# Tuning a minibinder against a DinB family protein

The target is a DinB family protein: MTFIIIRDTLEKLKDLINQLSNEDFVLPILYLGNSSIGEHSRHIIEMFQCLLNSYKSGLLNYDDRQRNNLIQTDTNFAIQTIENIINSIERENKNIALNQMLYENQVSIQTNYFRELLYNLEHCIHHQALIKVAVFQLENIKVTENFGIAPSTIEYKKQCAQ

The starting minibinder has 92 residues: SGYVADAFARSAKSLDDQSDRMRKKFSPEAVRQIFAARDRAMAILEDDGSSAEERIAALEELKDLFERYGGETGWLNPDTLDYLIDQVRAEQ

Predicted starting complex, target first:
């Protein structure tokens, strides 16, 4: 079940990126603190990639990842990386040791693959919500009503609308 | 083609921007081999006279180094190189 929701959320991001020129993808957006949709997309993508790459070893550190400028500057490549994630996320649950810097402190947590997938889903939705606000600076860009909205909020709205 | 060379250049710049992290994470020999293969690939991709086979071989050389030195870490991710190889094949 979790995989369907994650796939659908990533498909929404892919559909947004597919509407953008490379120029709009890299455009600094005031409502994003002069960051770009490309930068937010790269952060989403590289966090998922970091999780997927950690699966075999079971050792995860979101601070230990290569930053790839092509992801944030090329819509075709960004779309391809999202497709690669979608095709790679369906795996058995597995214990994962998470090490990460929080401010100046090293944090060490026992977690698991499904829990980190949910973290990446919420992280993706958070950035989508920011991107949705930024889309108003662009012409002819369409996002669905539910873009950047948590699944539990979507379900609550359906219940209230009945 | 022009797109593949351009896309590779942008990805290659990411290695330059992170060269200090590269030197801390990998041996001096690994860094030398990776940057040398990157430079060879750039030269081949920018040369309009290079064949598709030459372009693919240059990208594969760099991919093999990424797999050799970074395979279990995920830090040297070959996805860019797989993508560009596919783009070279699609242009034929």
């Amino acid at each position: 079940m979790t995989f369907i929701i994650i796939r659908d959320t990533l498909e929404k991001l892919k559909d947004l990126i597919n509407q953008l020129s490379n120029e709009d993808f890299v455009l600094p957006i005031l409502y994003l603190g002069n960051s770009s949709i490309g930068e937010h997309s790269r952060h989403i993508i590289e966090m998922f990639q970091c999780l997927l790459n950690s699966y075999k070893s079971g050792l995860l550190n979101y601070d230990d990842r290569q930053r790839n400028n092509l992801i944030q500057t090329d819509t075709n490549f960004a779309i391809q990386t999202i497709e690669n994630i979608i095709n790679s996320i369906e795996r058995e649950n597995k214990n994962i040791a998470l090490n990460q810097m929080l401010y100046e402190n090293q944090v060490s947590i026992q977690t698991n693959y499904f829990r980190e997938l949910l973290y990446n889903l919420e992280h993706c939705i958070h950035h989508q919500a920011l991107i949705k606000v930024a889309v108003f600076q662009l012409e002819n860009i369409k996002v669905t009503e539910n873009f950047g909205i948590a699944p539990s909020t979507i379900e609550y709205k359906k219940q209230c609308a009945q | 083609s022009g797109y593949v060379a351009d896309a590779f250049a942008r990805s290659a710049k990411s290695l330059d921007d992170q060269s200090d992290r590269m030197r801390k994470k990998f041996s001096p020999e690994a860094v030398r081999q990776i940057f040398a293969a990157r430079d060879r690939a750039m030269a081949i991709l920018e040369d309009d006279g290079s064949s598709a086979e030459e372009r693919i071989a240059a990208l594969e050389e760099l991919k093999d180094l990424f797999e050799r030195y970074g395979g279990e870490t995920g830090w040297l991710n070959p996805d860019t190189l797989d993508y560009l190889i596919d783009q070279v094949r699609a242009e034929q």

The site centers on a polar target loop, D63 to N68, and the stretch after it that carries L70, D74 and F77. Along the binder's first helix, Y3 and R10 meet target D74, A7 rests on target L70, S14 and Q18 hydrogen-bond to the target backbone, and K25 pairs with target D64. Binder loop residue W75 lies against target R65 and Q66, while T80 and Y83 in the fourth helix cover target F77.

All structures here are modeled, so read every binding effect as a prediction rather than a measurement.

## 1. Y3F/R10Q/R21Q

What Y3F/R10Q/R21Q does to predicted binding is weaken it greatly. These first-helix replacements remove the hydroxyl and charge facing target D74, along with a likely repulsion from target R67. The mutant has no reliable docking arrangement, so the loss cannot be traced to one contact.

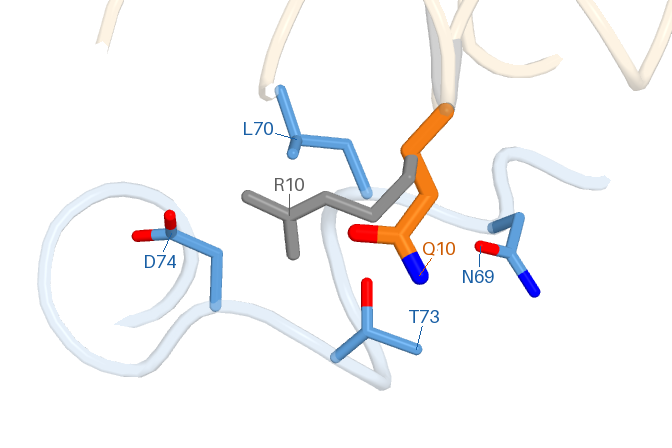
R10Q overlaid on the earlier pose near target N69, L70, T73 and D74, with the old side chain gray, the new one orange and target residues blue. Only one of the repeated predictions is pictured each time, with dashes for its possible hydrogen bonds; the text goes by what most predictions agree on, which may be fewer bonds.

## 2. S11Y

With S11Y, the binder is predicted to bind the target more avidly. The first-helix serine only grazes target N68 and L70, whereas tyrosine lies against N68. Binder W75 also gains a backbone hydrogen bond to target Q66 while leaving target R65. The added surface and bond plausibly explain the gain, and S11Y is carried forward.

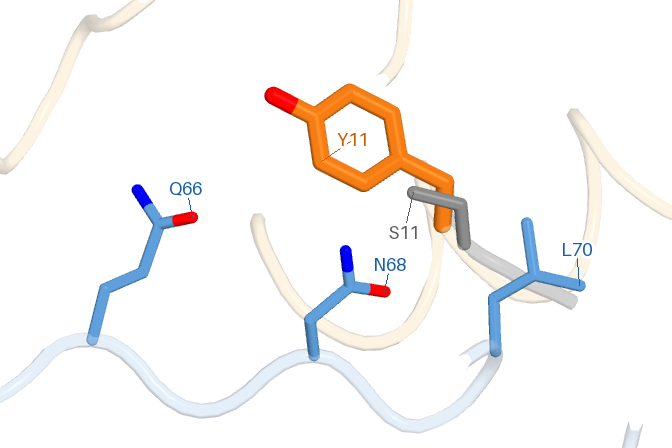
S11Y with target Q66, N68 and L70.

## 3. Y3S/Q18N/E72Y

Relative to the running best, Y3S/Q18N/E72Y makes a far poorer binder in the model. It strips away the ring lying against target D74, shortens the amide reaching target R67 and enlarges a loop residue near target K56. No dependable pose emerges to separate these effects.

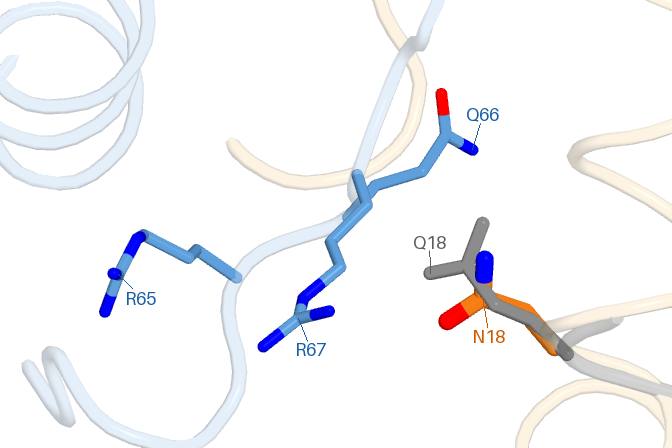
Q18N overlaid on the earlier pose, with target R65, Q66 and R67.

## 4. R10H/L15I/L76K

If R10H/L15I/L76K is introduced, the computed verdict is severe impairment. Beforehand, binder R10 contacts target L70, T73 and D74, while L15 in the first helix and L76 in the loop only skim target Q66. The mutant cannot be placed with confidence, and any of the three replacements could be responsible.

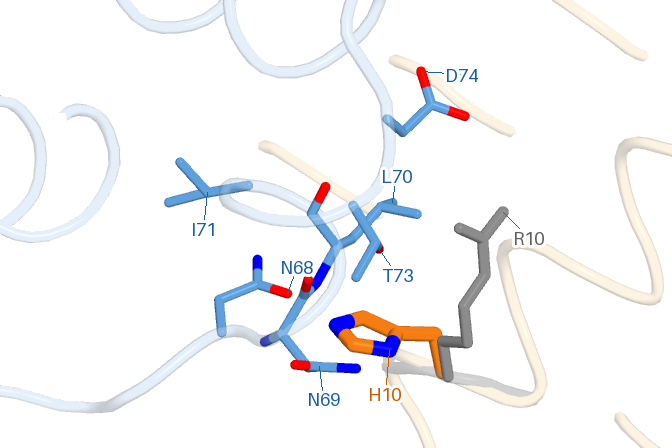
R10H overlaid on the earlier pose, with target residues including L70, T73 and D74.

## 5. L76P

What L76P does to modeled binding is weaken it. Neither side chain makes much contact with target Q66, but proline restricts the backbone and may reshape the loop. The backbone hydrogen bond to Q66 passes from binder W75 to N77, binder Y11 leaves target N68, and binder R21 gains target D64. These mixed changes do not clearly explain the loss.

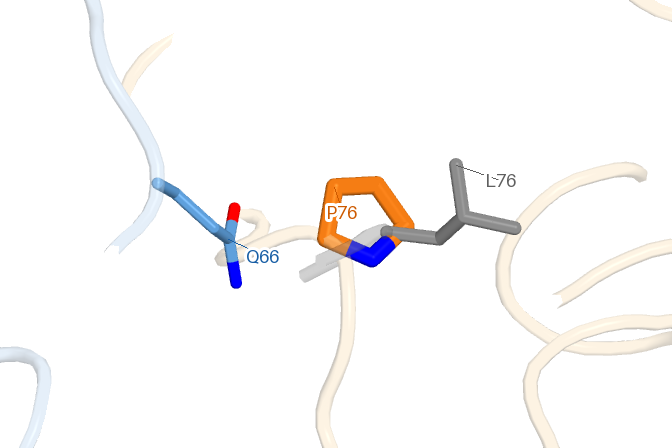
L76P beside target Q66.

## 6. A7P

With A7P, the binder is expected to bind much less avidly. The first helix loses alanine's contact with target L70, the pose shifts, and binder Y3 lets go of target D74. Proline lacks the backbone NH that a helix uses for hydrogen bonding, so it probably distorts this end of the interface.

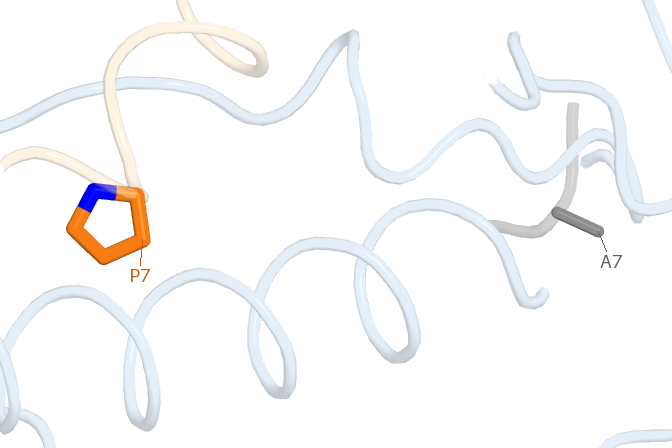
A7P, with the old binder overlaid on the new pose and no target residue close enough to draw.

## 7. R10V/Q18N/I44V

Relative to the running best, R10V/Q18N/I44V makes a better predicted binder. V10 gives up arginine's bonds to target T73 and D74 and nestles against target N69 and L70, the leucine being a natural partner for valine. N18 keeps the hydrogen bond to the target R67 backbone and adds contact with target Q66. V44, in the second helix, makes no lasting contact.

Binder D17 also gains a hydrogen bond to target N69, and binder W75 regains target R65. All three replacements are kept. None can take sole credit, but the salt bridge to D74 is evidently dispensable here.

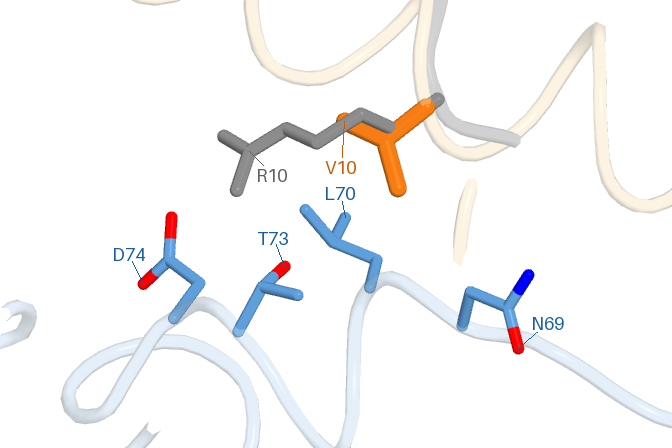
R10V with target N69, L70, T73 and D74.

## 8. E61R/E72P/L76P

If E61R/E72P/L76P is introduced, the predicted verdict is impairment. The binder docks differently: position 72 loses target K56, and P76 brushes target Q137 instead of Q66. Two prolines in one loop may be the cause, although a charge effect from R61, off the interface in the third helix, cannot be excluded.

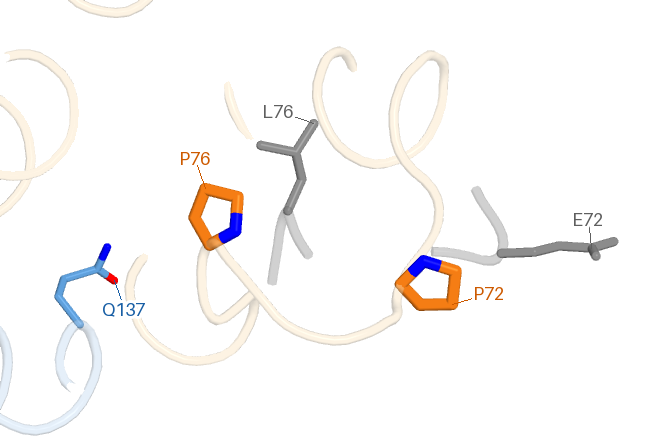
E72P and L76P with target Q137, the old binder overlaid on the new pose.

## 9. S50A

S50A leaves computed binding about as it is. Neither residue at this binder loop position holds a contact with the target, which fits a neutral result. The running best keeps serine.

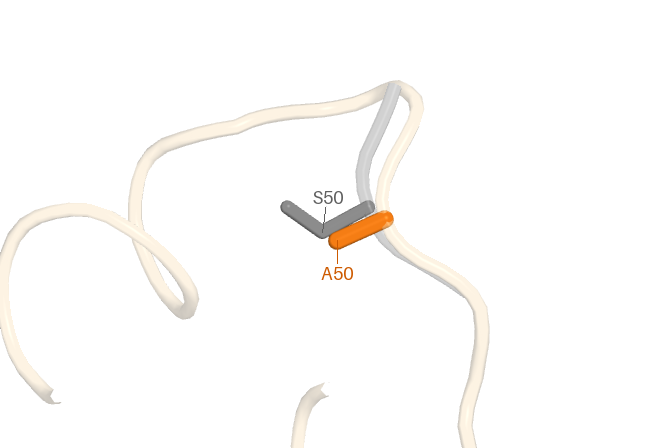
S50A, with no target residue near enough to draw.

## 10. Y3F/A7Y/T80L

With Y3F/A7Y/T80L, the binder is predicted to bind far less avidly. The hydroxyls able to bond to target D74 and N68 disappear from binder positions 3 and 80, and a bulky ring replaces the alanine against target L70. Lost bonds and crowding are both plausible, but there is no trustworthy pose to check.

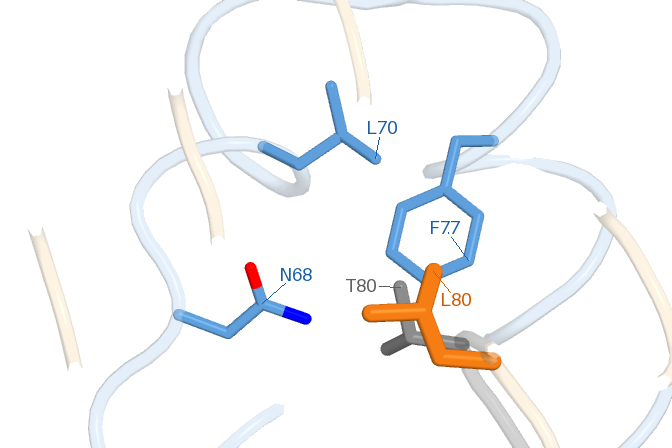
T80L overlaid on the earlier pose, with target N68, L70 and F77.

## 11. S19A/L76P/Q87K

Relative to the running best, S19A/L76P/Q87K makes a better binder in the model. A19 in the first helix and K87 in the fourth have no stable target partner, and P76 only grazes target Q66. Elsewhere, binder S14 settles against target N68, and binder R21 against target D64 and R67. Binder Y11, D17 and N18 lose contacts with target N68, N69 and Q66, respectively.

The benefit seems indirect, perhaps involving alanine's preference for helices. All three are carried forward, including L76P, which was unfavorable alone in an earlier background.

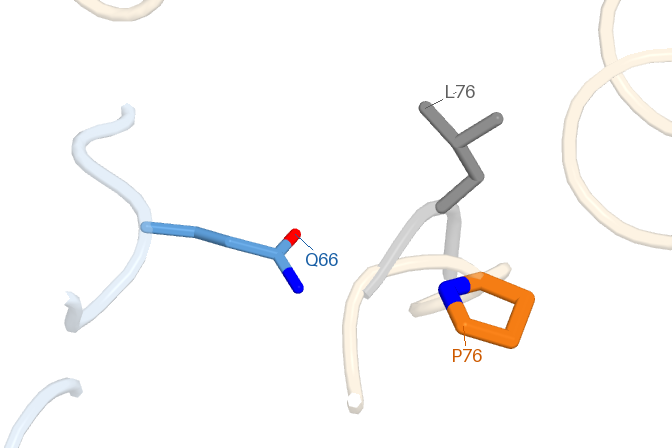
L76P next to target Q66.

## 12. N18L

If N18L is introduced, the modeled verdict is severe impairment. Leucine is close to asparagine in size, but its side chain cannot hydrogen-bond to the target R67 backbone. Binder G74 also loses its backbone bond to target Q66. New bonds from binder R21 to the target backbone do not compensate, suggesting that the polar contact at position 18 anchors this region.

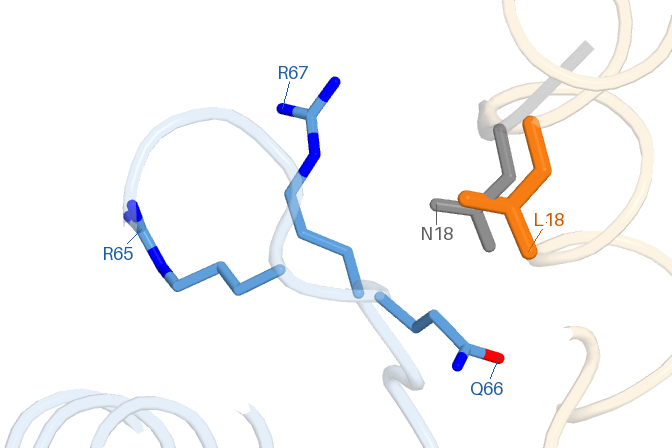
N18L with target R65, Q66 and R67.

## 13. Y3A/N18D/G74D

What Y3A/N18D/G74D does to predicted binding is weaken it sharply. A3 loses target D74, which binder Y83 picks up. The binder's new loop aspartate touches target N53 in place of glycine's backbone bond to target Q66. D18 still bonds to the target R67 backbone, so that bond alone appears insufficient.

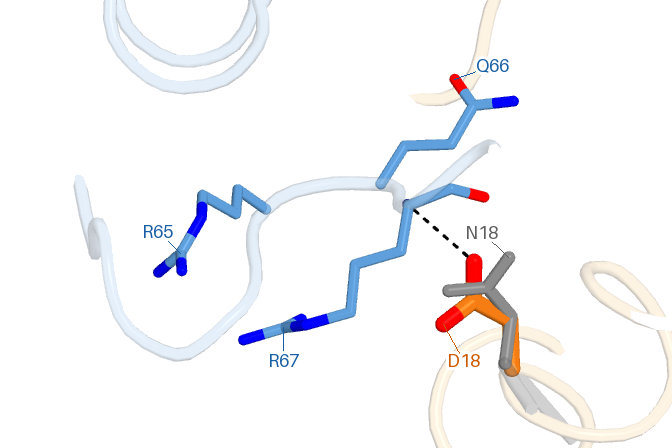
N18D with target R65, Q66 and R67.

## 14. R21D/K25N/D79E

With R21D/K25N/D79E, the binder is expected to bind less avidly. D21 forms a salt bridge with target R67 but sits beside the like-charged target D64, and N25 loses lysine's salt bridge to D64. In the fourth helix, E79 adds contacts with target Q49 and T81. The poorer charge match at D64 may outweigh those gains.

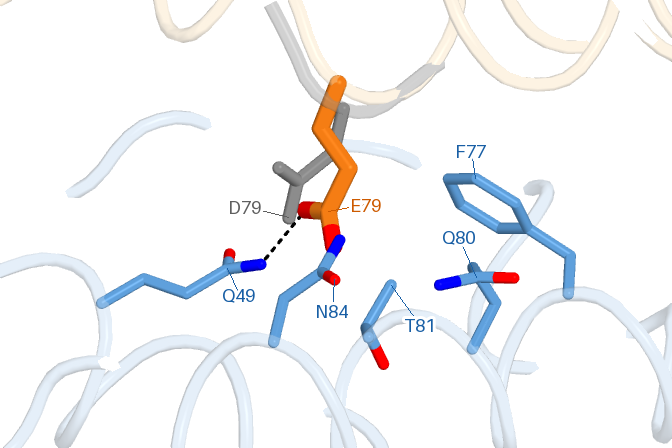
D79E with target Q49, F77, Q80, T81 and N84.

## 15. S14H/R21D/G74S

Relative to the running best, S14H/R21D/G74S makes a much poorer predicted binder. Binder S14 and G74 are small residues bonded to the target N69 backbone and to target Q66, so larger ones may not fit. The charge beside target D64 also reverses. Without a credible pose, the cause stays open.

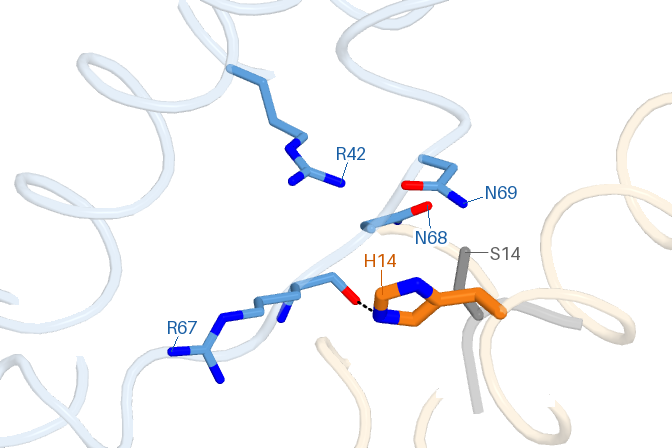
S14H overlaid on the earlier pose, with target R42, R67, N68 and N69.

## 16. N18G

If N18G is introduced, the computed verdict is impairment. Glycine loses both the hydrogen bond and the close contact with target R67, and binder G74 again releases target Q66. The penalty is milder than with leucine, perhaps because a gap suits this polar spot better than a hydrophobic group does.

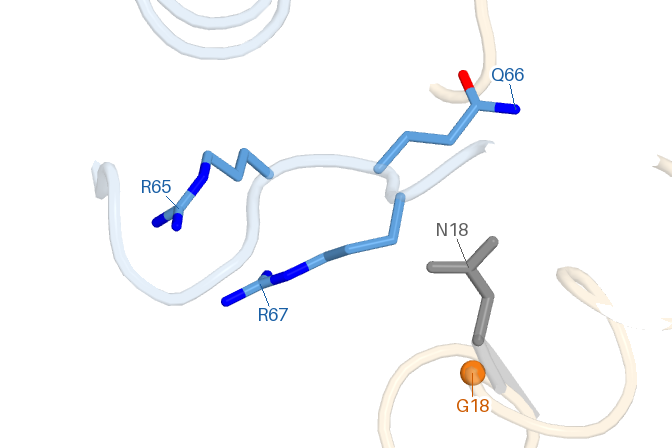
N18G with target R65, Q66 and R67.

## 17. Y11Q/N18M/R21E

What Y11Q/N18M/R21E does to modeled binding is weaken it greatly. Binder Y11 has only a glancing contact with target N68 to lose, but M18 removes the amide bonded to target R67, and E21 puts an acid where arginine met target D64. Those two are the likelier culprits, though no reliable complex is available to confirm it.

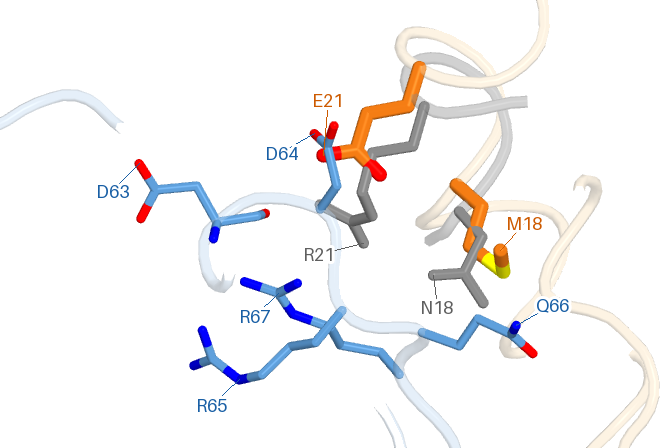
R21E and N18M overlaid on the earlier pose, with target D63 through R67.

## 18. D17Y/W75Y/D79M

With D17Y/W75Y/D79M, the binder is predicted to bind much less avidly. Y17 only skims target R67 and N69, and Y75 still lies against target Q66. M79 touches target Q80, T81 and N84 but loses the N84 hydrogen bond and the F77 contact. Binder S14 and R21 also loosen from target N68 and R67, so several losses may add up.

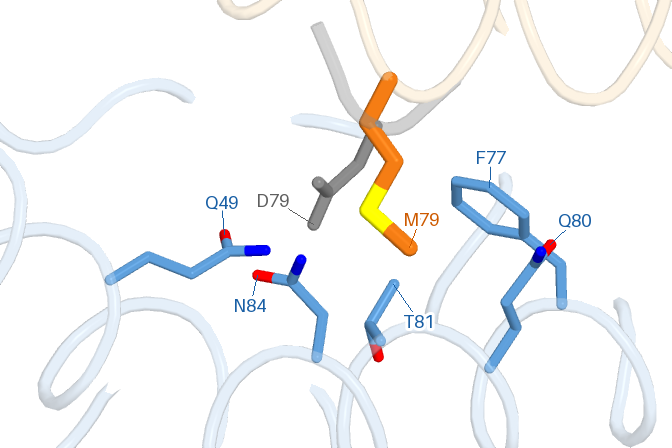
D79M with target Q49, F77, Q80, T81 and N84.

## What this target wants from a binder

The overall best is mutant 11, which carries R10V/S11Y/Q18N/S19A/I44V/L76P/Q87K. It has a confidently modeled interface and is predicted to bind far better than the start.

Its sequence is: SGYVADAFAVYAKSLDDNADRMRKKFSPEAVRQIFAARDRAMAVLEDDGSSAEERIAALEELKDLFERYGGETGWPNPDTLDYLIDKVRAEQ

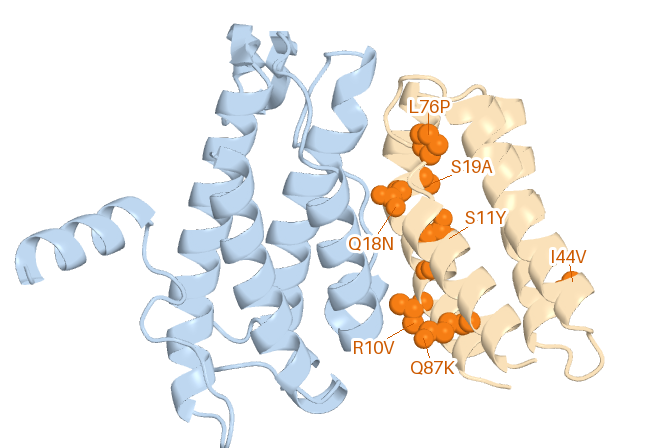
The final complex, with the target pale blue, the binder pale orange and side chains that differ from the start as orange spheres.

The predictions favor a first helix that hydrogen-bonds to the target backbone. The clearest case is an amide at binder position 18, facing target R67, accompanied by a small serine at 14, facing target N69. Compact A7 and V10 cover target L70, and tyrosine is preferred to serine at 11, although its contact later fades. Every mutant lacking Y3, the partner of target D74, fares much worse, but always alongside other replacements. With the same caveat, basic R21 and K25 are favored beside target D64.

In the binder loop, E72 touches target K56, while G74 and aromatic W75 hold target Q66. In the fourth helix, D79, T80 and Y83 surround target F77, with the first two supplying polar groups for target N84 and N68. These preferences rest on modeled contacts and combined replacements only.

The predictions argue against proline at binder position 7 and leucine or glycine at 18, and more tentatively against acids at 21 or extra bulk at 14 and 74.